Nanobody variants against a SET domain-containing protein from Daldinia

The surface this nanobody covers is mixed. Arginines stand on a helix, a short strand offers small and polar residues, and tryptophans, a proline and a few acids lie around them. The target is a SET domain-containing protein from Daldinia, shown here perhaps as one domain only. Every structure and every outcome on this page comes from a computer model, not from an experiment, and whether any of these designs really binds is unknown.

Target sequence: MDSAELKMIGCLRVGRTLDNKGFGLFVTANIPANTVISCEEATMYASRELRSPDIQVRINTFCDLYSASSQADRCRLNDHACNLEHFTASKEYYENFENWYVNYLTRQGTYDPDIPREEKVLKLIKSWSTFWTNCASSNDGETGLWSTFARANHSCRPNTLWRYVGKSPYIAQIVTMQDLPAGTEVTVSYSDLKNADLEKRRRTLQGWGFLCKCERCAEDELAQLNKPDPHRRPKTA

Starting nanobody: QVQLVESGGGLVQAGGSLRLSCAASGSIFNIPDMGWYRQAPGKQRELVAAITRGGGTNYADSVKGRFTLSRDNAKNTVYLQMNSLKPEDTAVYYCNVIAFETYWGQGTQVTVSS

The two are predicted to dock like this:
């Protein structure tokens, strides 16, 4: 049993979305409103030093965390999506990852300068990119990967809320806001968009790189098409 | 490549207010974490406030309750509202973007007279 969320183990699955554009999180049973359906510790939880302005401190913090994590947790991280195809690490970042790796091998007594290291260093960089793609900020500026939460898609009319409980390292919960029939996709709001109009919501969600097409956005688009044109200007006198 | 444009610094009396602004442009993939650091003469650069793409904030203890950080994700812009300013807030304030890699602004001077 991986989490303190024992009562929710059989209630969630990852599956393809109806539009087949990716994966989402789904309930596997009928679940009433106001039910905690996920309660998880972070797969990896980093100190504030991950956000240090010092590049060496940032990279050492991640690599130390990654290296100290269980193989299961490293696999769980690496199973998430990665955005490396649009970015390559700068020379400065590559050198810092390489320096960490050389120091790691030296501490273990296994460093050999004649053995190529590039593949291992690039794997560390890929894991770093994967962590940044899927992590969330906790309270107090710490950073965590909550693997179940990271699988939930956004809706501007979400059927659950996401919250932190306890104290550092925070536990993340997903709580239903309505009855969810079995097979319903779990959705959360990535930002506070309750009172935002369609344009503001779309501008905000550009930060995650997608155009939201949830029910609320579709309704708002239709409503805009039916509005009178307030800027239709008659010929002036 | 990411470019940061800072504005809003200046001279203000103790107890006054200033609003700093930092706009990020260039090749930004996914909205990054953004924030402000400051450096007084002879001191190391220290965190003032940071905000994630989802709106989570972190403040230095010395500014909690007085400073408020907000962002406009569509413009990749972060704002620091600084109220109840004290002489010890005098520093160069640097905008910072933390994403896959880290970027810095040129800095803007804030001077709080007693």
């Amino acid at each position: 049993m991986d989490s303190a969320e024992l009562k929710m183990i059989g209630c969630l699955r990852v599956g393809r979305t109806l539009d087949n554009k990716g994966f989402g999180l789904f309930v596997t049973a009928n679940i009433p409103a106001n039910t905690v359906i996920s309660c998880e510790e972070a797969t990896m939880y980093a100190s504030r030093e991950l956000r240090s302005p010092d590049i060496q401190v940032r990279i050492n913090t991640f690599c130390d965390l990654y290296s100290a994590s269980s193989q299961a947790d490293r696999c769980r991280l690496n199973d998430h999506a990665c955005n490396l195809e649009h970015f390559t690490a700068s020379k400065e970042y590559y050198e810092n990852f390489e320096n960490w790796y050389v120091n790691y091998l030296t501490r273990q007594g296994t460093y050999d300068p004649d053995i190529p290291r590039e593949e291992k260093v690039l794997k560390l960089i890929k894991s770093w990119s994967t962590f940044w793609t899927n992590c969330a900020s906790s309270n107090d500026g710490e950073t965590g990967l909550w693997s179940t939460f990271a699988r939930a898609n956004h809706s501007c009319r979400p059927n659950t809320l996401w919250r932190y409980v306890g104290k550092s390292p925070y536990i993340a919960q997903i709580v239903t806001m309505q009855d969810l029939p079995a097979g319903t996709e779990v959705t959360v709001s990535y930002s506070d968009l309750k009172n935002a109009d369609l344009e503001k919501r779309r501008r905000t969600l550009q930060g995650w790189g997608f155009l939201c097409k949830c029910e609320r956005c579709a309704e708002d688009e239709l409503a805009q098409l039916n509005k009178p044109d307030p800027h239709r200007r008659p010929k002036t006198a | 490549q990411v470019q940061l444009v800072e504005s809003g610094g200046g001279l203000v009396q103790a107890g006054g207010s200033l609003r700093l602004s930092c706009a990020a442009s260039g090749s930004i993939f996914n909205i990054p974490d953004m924030g402000w650091y400051r450096q007084a003469p002879g001191k190391q650069r220290e965190l003032v406030a940071a905000i994630t793409r989802g709106g989570g904030t972190n403040y230095a203890d010395s500014v909690k309750g007085r400073f408020t950080l907000s962002r406009d994700n569509a413009k990749n812009t972060v704002y620091l509202q600084m109220n109840s300013l004290k002489p010890e807030d005098t520093a160069v304030y640097y905008c910072n973007v933390i994403a896959f890699e880290t970027y810095w602004g040129q800095g803007t001077q804030v001077t709080v007279s007693s």

In the starting model, the binder's CDR1 reaches the target's R51, H86, F87 and G207, with D33 forming a salt bridge to R51. CDR2 lies near the target's S137 and W208. CDR3 meets R58, S90, Y93, W128 and W132, while framework residues Y37 and W104 rest on P53. Each variant below is compared with the running best, which at first is this starting design.

1. This variant makes two swaps in the binder's CDR1, F29->Y and D33->Y. It comes out behind in the prediction, so the start remains the running best. F29 had lain against the target's H86 and F87, and D33 had paired with R51; the model settles on no clear placement for either tyrosine. Losing the negative charge opposite R51 is a likely cause, but the pair cannot be separated here.

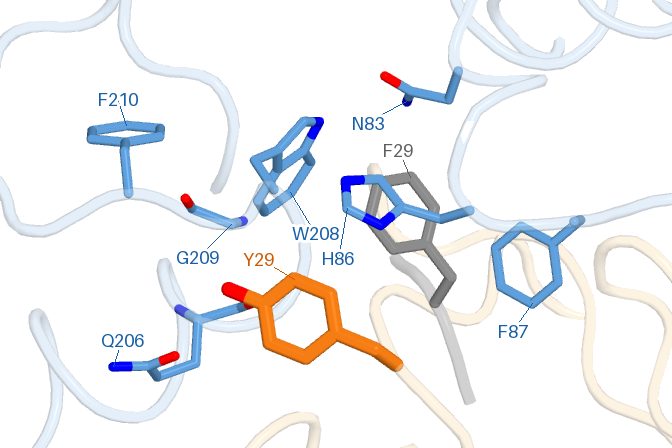
Close-up of F29->Y laid onto the earlier design's pose, with the old side chain gray, the new one orange and target residues including H86 and F87 blue. The close-ups each come from a single predicted structure, whose polar contacts are dashed; the text goes by what most predictions agree on, which may be fewer bonds.

2. Here T52->S in CDR2 is joined by E101->F in CDR3. Predicted binding is reduced, and the start is kept. T52 had touched the target's S137, while E101 had hydrogen-bonded to S90 and its backbone and leaned on Y93. Neither new side chain has a reliable position. Phenylalanine cannot replace the hydrogen bonds of E101, which may explain the loss, though T52->S could share in it.

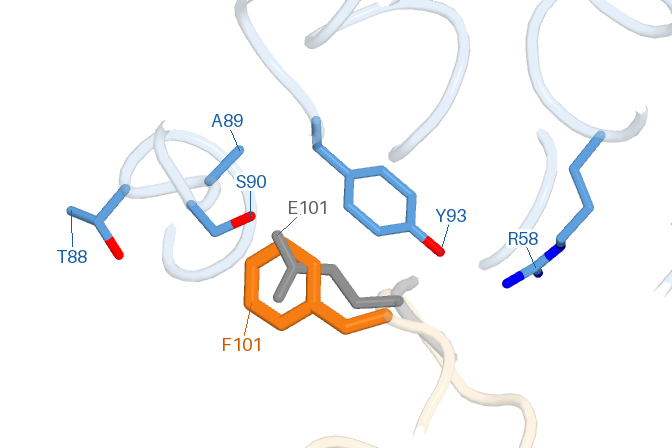
Close-up of E101->F, with target residues including S90 and Y93.

3. The only swap is F100->P, in CDR3. The variant scores below the running best, which does not change. F100 had packed against the target's W128 and S129, and the model is unsure where the proline goes. The contacts therefore do not show why the variant falls behind.

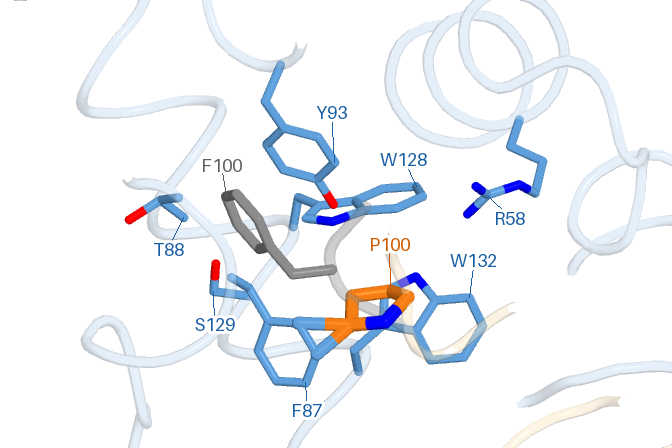
Close-up of F100->P, with target residues including W128 and S129.

4. D33->Y is made alone, in CDR1. It is predicted to be harmful, and the start stands. The binder's D33 had a salt bridge with the target's R51; the tyrosine has no dependable placement. An uncharged ring cannot answer the arginine's positive charge, which is the probable reason.

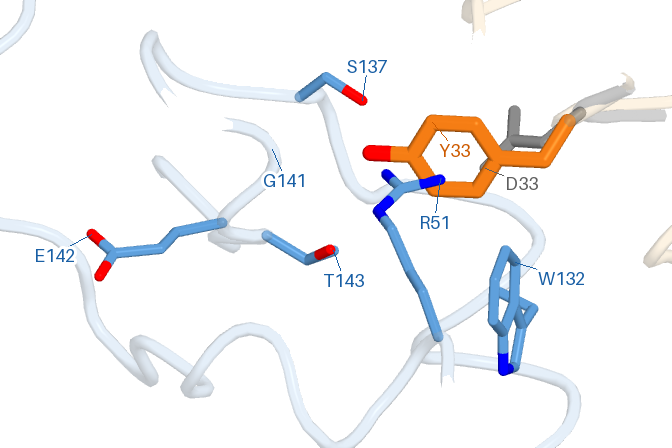
Close-up of D33->Y laid onto the earlier design's pose, with target residues including R51 and S137.

5. G54->D in CDR2 comes together with N96->Y in CDR3. The variant comes out far ahead in the prediction, and both swaps are carried forward in the new running best. G54 had only grazed the target's S191 and W208, whereas D54 hydrogen-bonds to S137 and to its backbone. N96 had no lasting contact; Y96 now rests on P53. I31 also gains contact with T204. A polar partner for the serine and an aromatic one for the proline both make sense, but their shares are unknown.

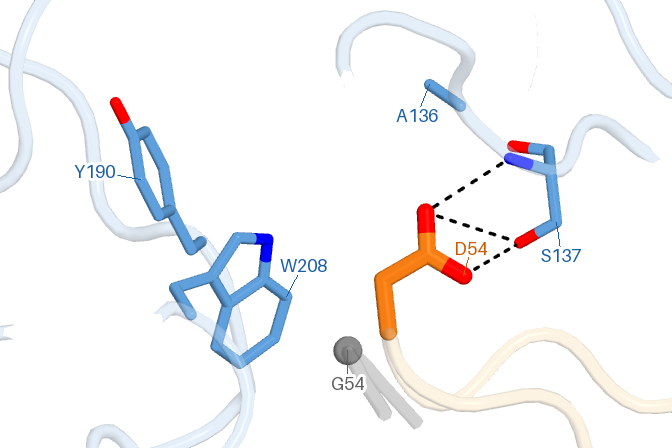
Close-up of G54->D, with target residues including S137 and W208.

6. D33->M puts a nonpolar side chain into CDR1. Predicted binding is greatly reduced, so the running best is unchanged. The salt bridge from D33 to the target's R51 is gone, and the methionine has no clear pose. As with tyrosine, the missing negative charge is the likeliest explanation.

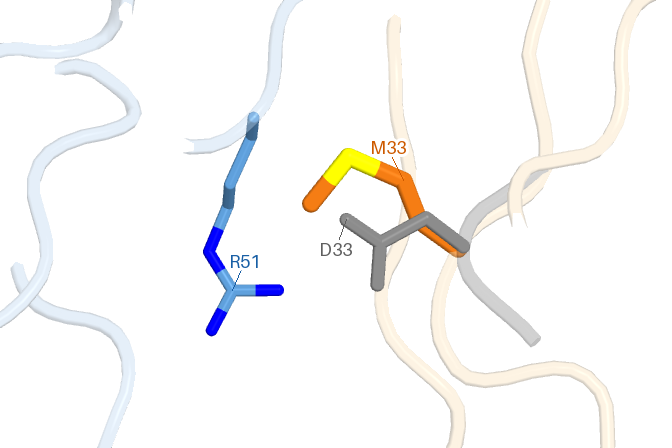
Close-up of D33->M laid onto the earlier design's pose, with the target's R51.

7. F100->W exchanges one CDR3 aromatic for another. Predicted binding is about unchanged, and F100 is kept. Before, F100 packed on the target's Y93, F97, W100 and W128; the binder's new W100 packs on H86 and Y93. In both cases the residue's backbone hydrogen-bonds to R58. The similar aromatic character may be why so little changes.

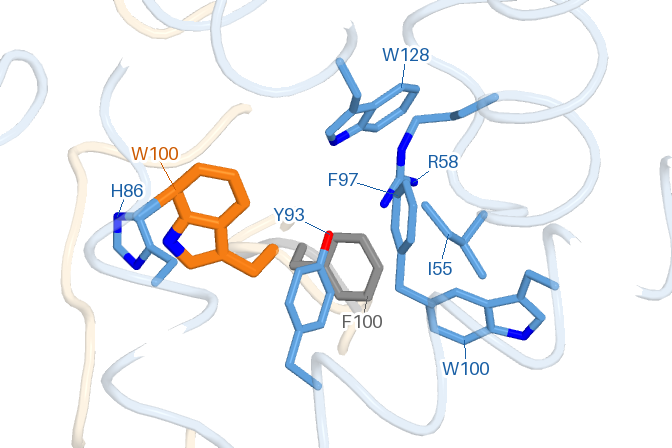
Close-up of F100->W, with target residues including R58, H86 and Y93.

8. T52->L replaces a small polar residue in CDR2 with a larger nonpolar one. It is predicted to be harmless, roughly level with the running best, which keeps T52. T52 had touched the target's R51 and S137 and hydrogen-bonded to S137; L52 stays against R51 only. Elsewhere, I98 gains contact with W132. The lost hydrogen bond seems to carry little weight.

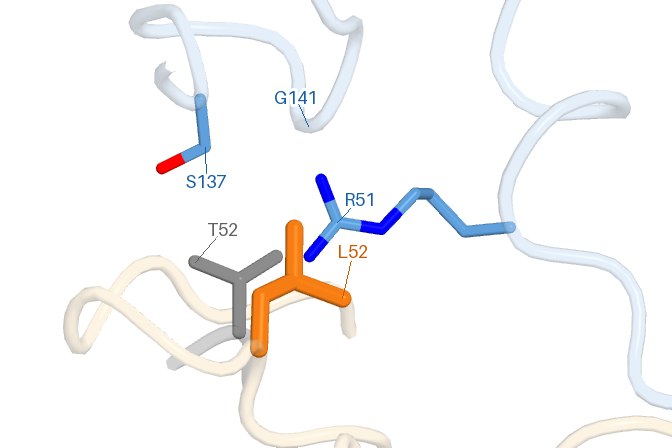
Close-up of T52->L, with target residues including R51 and S137.

9. Y96->R changes the CDR3 tyrosine that now belongs to the running best. The variant scores far below it, and Y96 stays. The tyrosine had rested on the target's P53, while the arginine finds no settled position. A charged, flexible chain is probably a poorer match for proline than an aromatic ring.

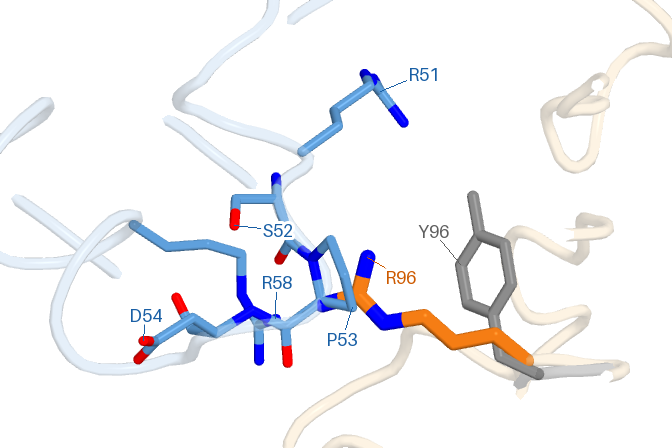
Close-up of Y96->R laid onto the earlier design's pose, with target residues including P53 and R58.

10. Two swaps, D33->S in CDR1 and N58->L in CDR2, are made at once. The result is far behind in the prediction, and neither is kept. D33 had its salt bridge with the target's R51, and N58 had lain on D140 and G141; both replacements are poorly placed in the model. Serine is polar but uncharged, so the loss of charge is again a plausible cause, although N58->L may contribute.

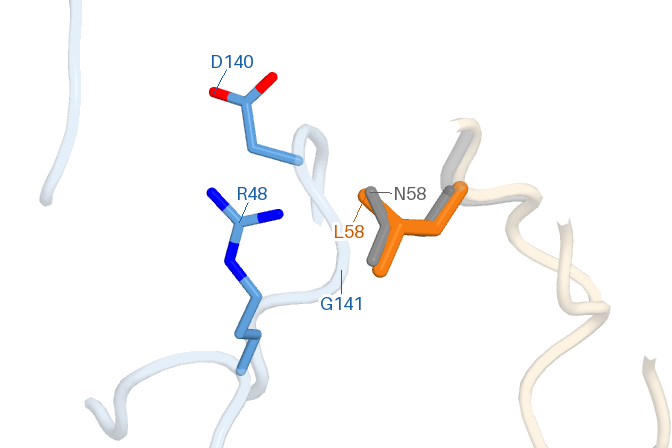
Close-up of N58->L laid onto the earlier design's pose, with target residues D140 and G141 among those drawn.

11. In CDR3, I98->V is paired with T102->V. Predicted binding is reduced, and the running best holds. V98 still packs on the target's P53 but trades R58 for W132. T102 had hydrogen-bonded to R58 and to the backbone of P53; V102 only packs on P53. E101 gains hydrogen bonds to S90 and its backbone, contact with F87 and distance from the like-charged E92, while N58 loses G141. Valine's inability to hydrogen-bond through its side chain may outweigh those gains.

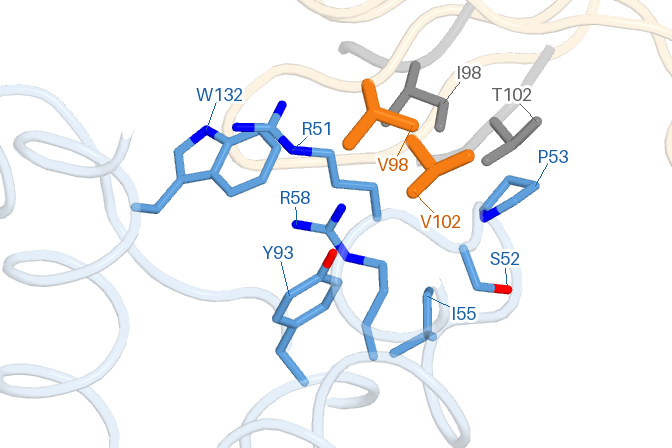
Close-up of I98->V and T102->V, with target residues including P53, R58 and W132.

12. This variant joins G56->A in CDR2 to I98->P in CDR3. It is predicted to be strongly harmful, and both original residues remain. G56 had made only slight contact with the target's S137, while I98 had packed on P53 and R58. The model commits to no pose for either new residue. Proline offers less nonpolar surface than isoleucine, a possible reason, but the swaps are not tested apart.

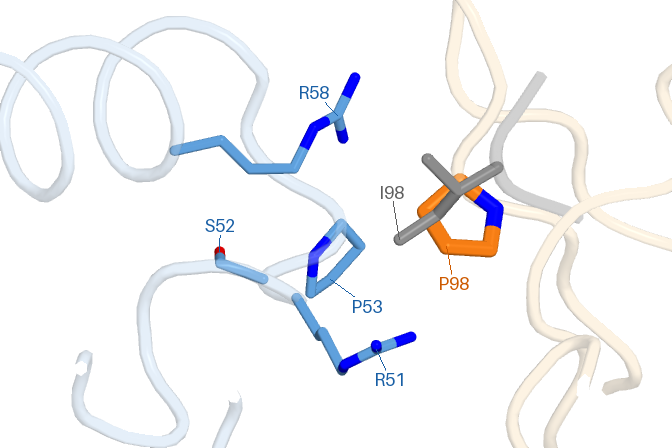
Close-up of I98->P, with target residues including P53 and R58.

13. I31->W and D33->N both fall in CDR1. The pair comes out far behind, leaving the running best as it was. I31 had touched the target's T204, and D33 had bridged to R51; neither replacement is confidently placed. Asparagine is close to aspartate in size but lacks its charge, which may matter most, though the bulky tryptophan is a second suspect.

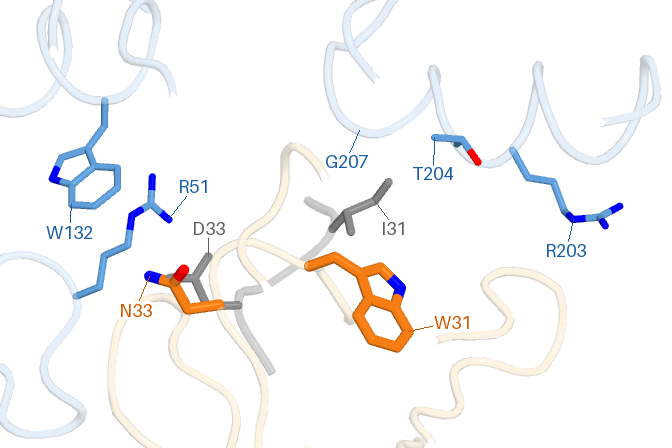
Close-up of I31->W and D33->N laid onto the earlier design's pose, with target residues including R51 and T204.

14. F100->P returns in CDR3, now alongside D54 and Y96. Predicted binding is improved, and P100 joins the running best. F100 had packed on the target's Y93, F97, W100 and W128, with a backbone hydrogen bond to R58. P100 packs on H86, F87 and Y93, and its backbone hydrogen-bonds to both R58 and Y93. N30 also touches G207, and E101 hydrogen-bonds to S90. The added hydrogen bonds may help, but the contacts do not explain why the same swap fell behind on the starting design.

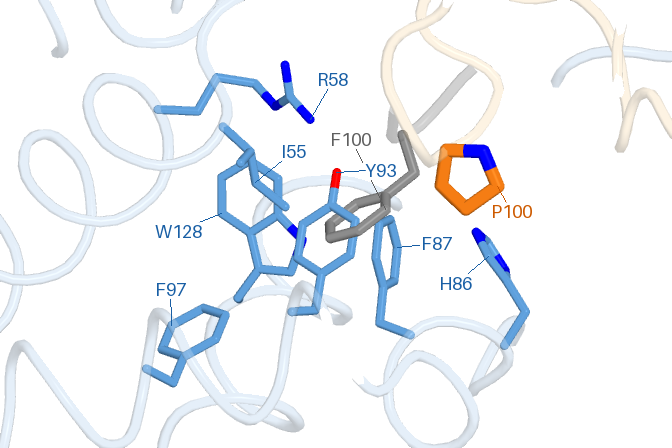
Close-up of F100->P, with target residues including R58, H86 and Y93.

15. G56->H adds a side chain in CDR2. The variant is about level with the running best, which keeps G56. H56 hydrogen-bonds to the target's S137 and packs on S137 and S138. I31 gains W208, and R53 hydrogen-bonds to the backbone of C135, but D54 loses W208 and N58 loses G141. The gains and losses may roughly cancel.

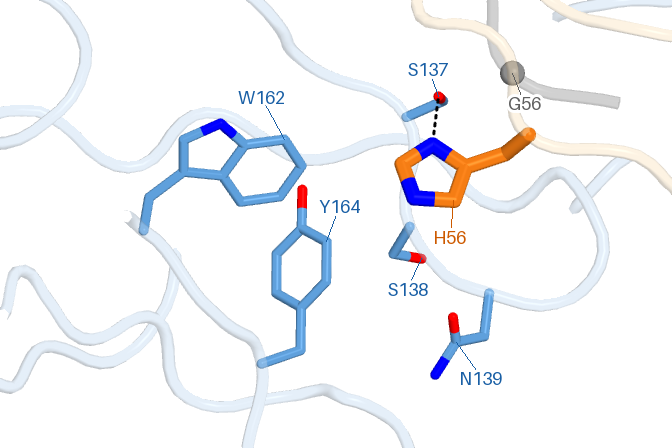
Close-up of G56->H, with target residues including S137 and S138.

16. P32->F in CDR1 is combined with G56->H in CDR2. This variant comes out ahead in the prediction, and both swaps enter the running best. P32 had no lasting contact, while F32 packs on the target's W132. H56 hydrogen-bonds to S137 and its backbone. N30 trades its contact with G207 for a hydrogen bond to the backbone of Q206, D33 packs on R51, and R53 hydrogen-bonds to the backbone of C135; I31 loses T204 and G207. Since G56->H alone changed little, the aromatic contact of F32 may matter, but P32->F is not tested alone.

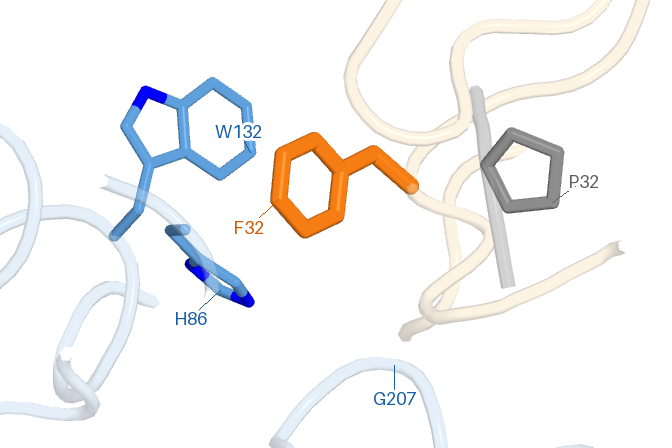
Close-up of P32->F, with target residues H86, W132 and G207.

That variant is the best overall, and the prediction places it far ahead of the start. It carries P32->F, G54->D, G56->H, N96->Y and F100->P.

Final nanobody: QVQLVESGGGLVQAGGSLRLSCAASGSIFNIFDMGWYRQAPGKQRELVAAITRDGHTNYADSVKGRFTLSRDNAKNTVYLQMNSLKPEDTAVYYCYVIAPETYWGQGTQVTVSS

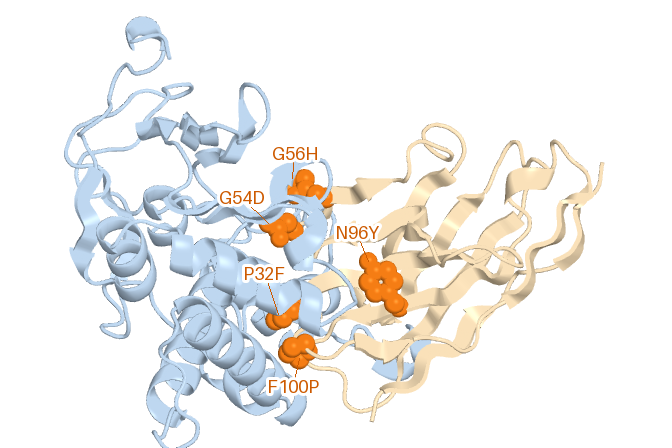
The whole final complex, with the target pale blue, the binder pale orange and the side chains that differ from the start shown as orange spheres.

What this target wants from a binder

The clearest preference is for a negative charge at binder position 33, facing the target's R51. Tyrosine and methionine each fall behind alone, and every pair that removes D33 falls behind too. Near the target's P53, the predictions favor an aromatic at 96 and disfavor arginine there. Beside S137, they favor a hydrogen-bonding side chain at 54, although D54 and Y96 arrived together and their shares stay open.

Other positions call for more caution. At 100, tryptophan matches phenylalanine, while proline is favored only once D54 and Y96 are present, so this position is best retested whenever its surroundings change. At 52, leucine is tolerated. Histidine at 56 is neutral alone, and phenylalanine at 32, against W132, looks promising but is proven only in its company, and only in the model.

The predictions also favor keeping I98 and T102 near P53 and R58, E101 near S90, and N58 near D140 and G141. Each was changed only as part of a losing pair, so the evidence for any one of them is indirect. Above all, what to avoid is giving up the charge opposite R51.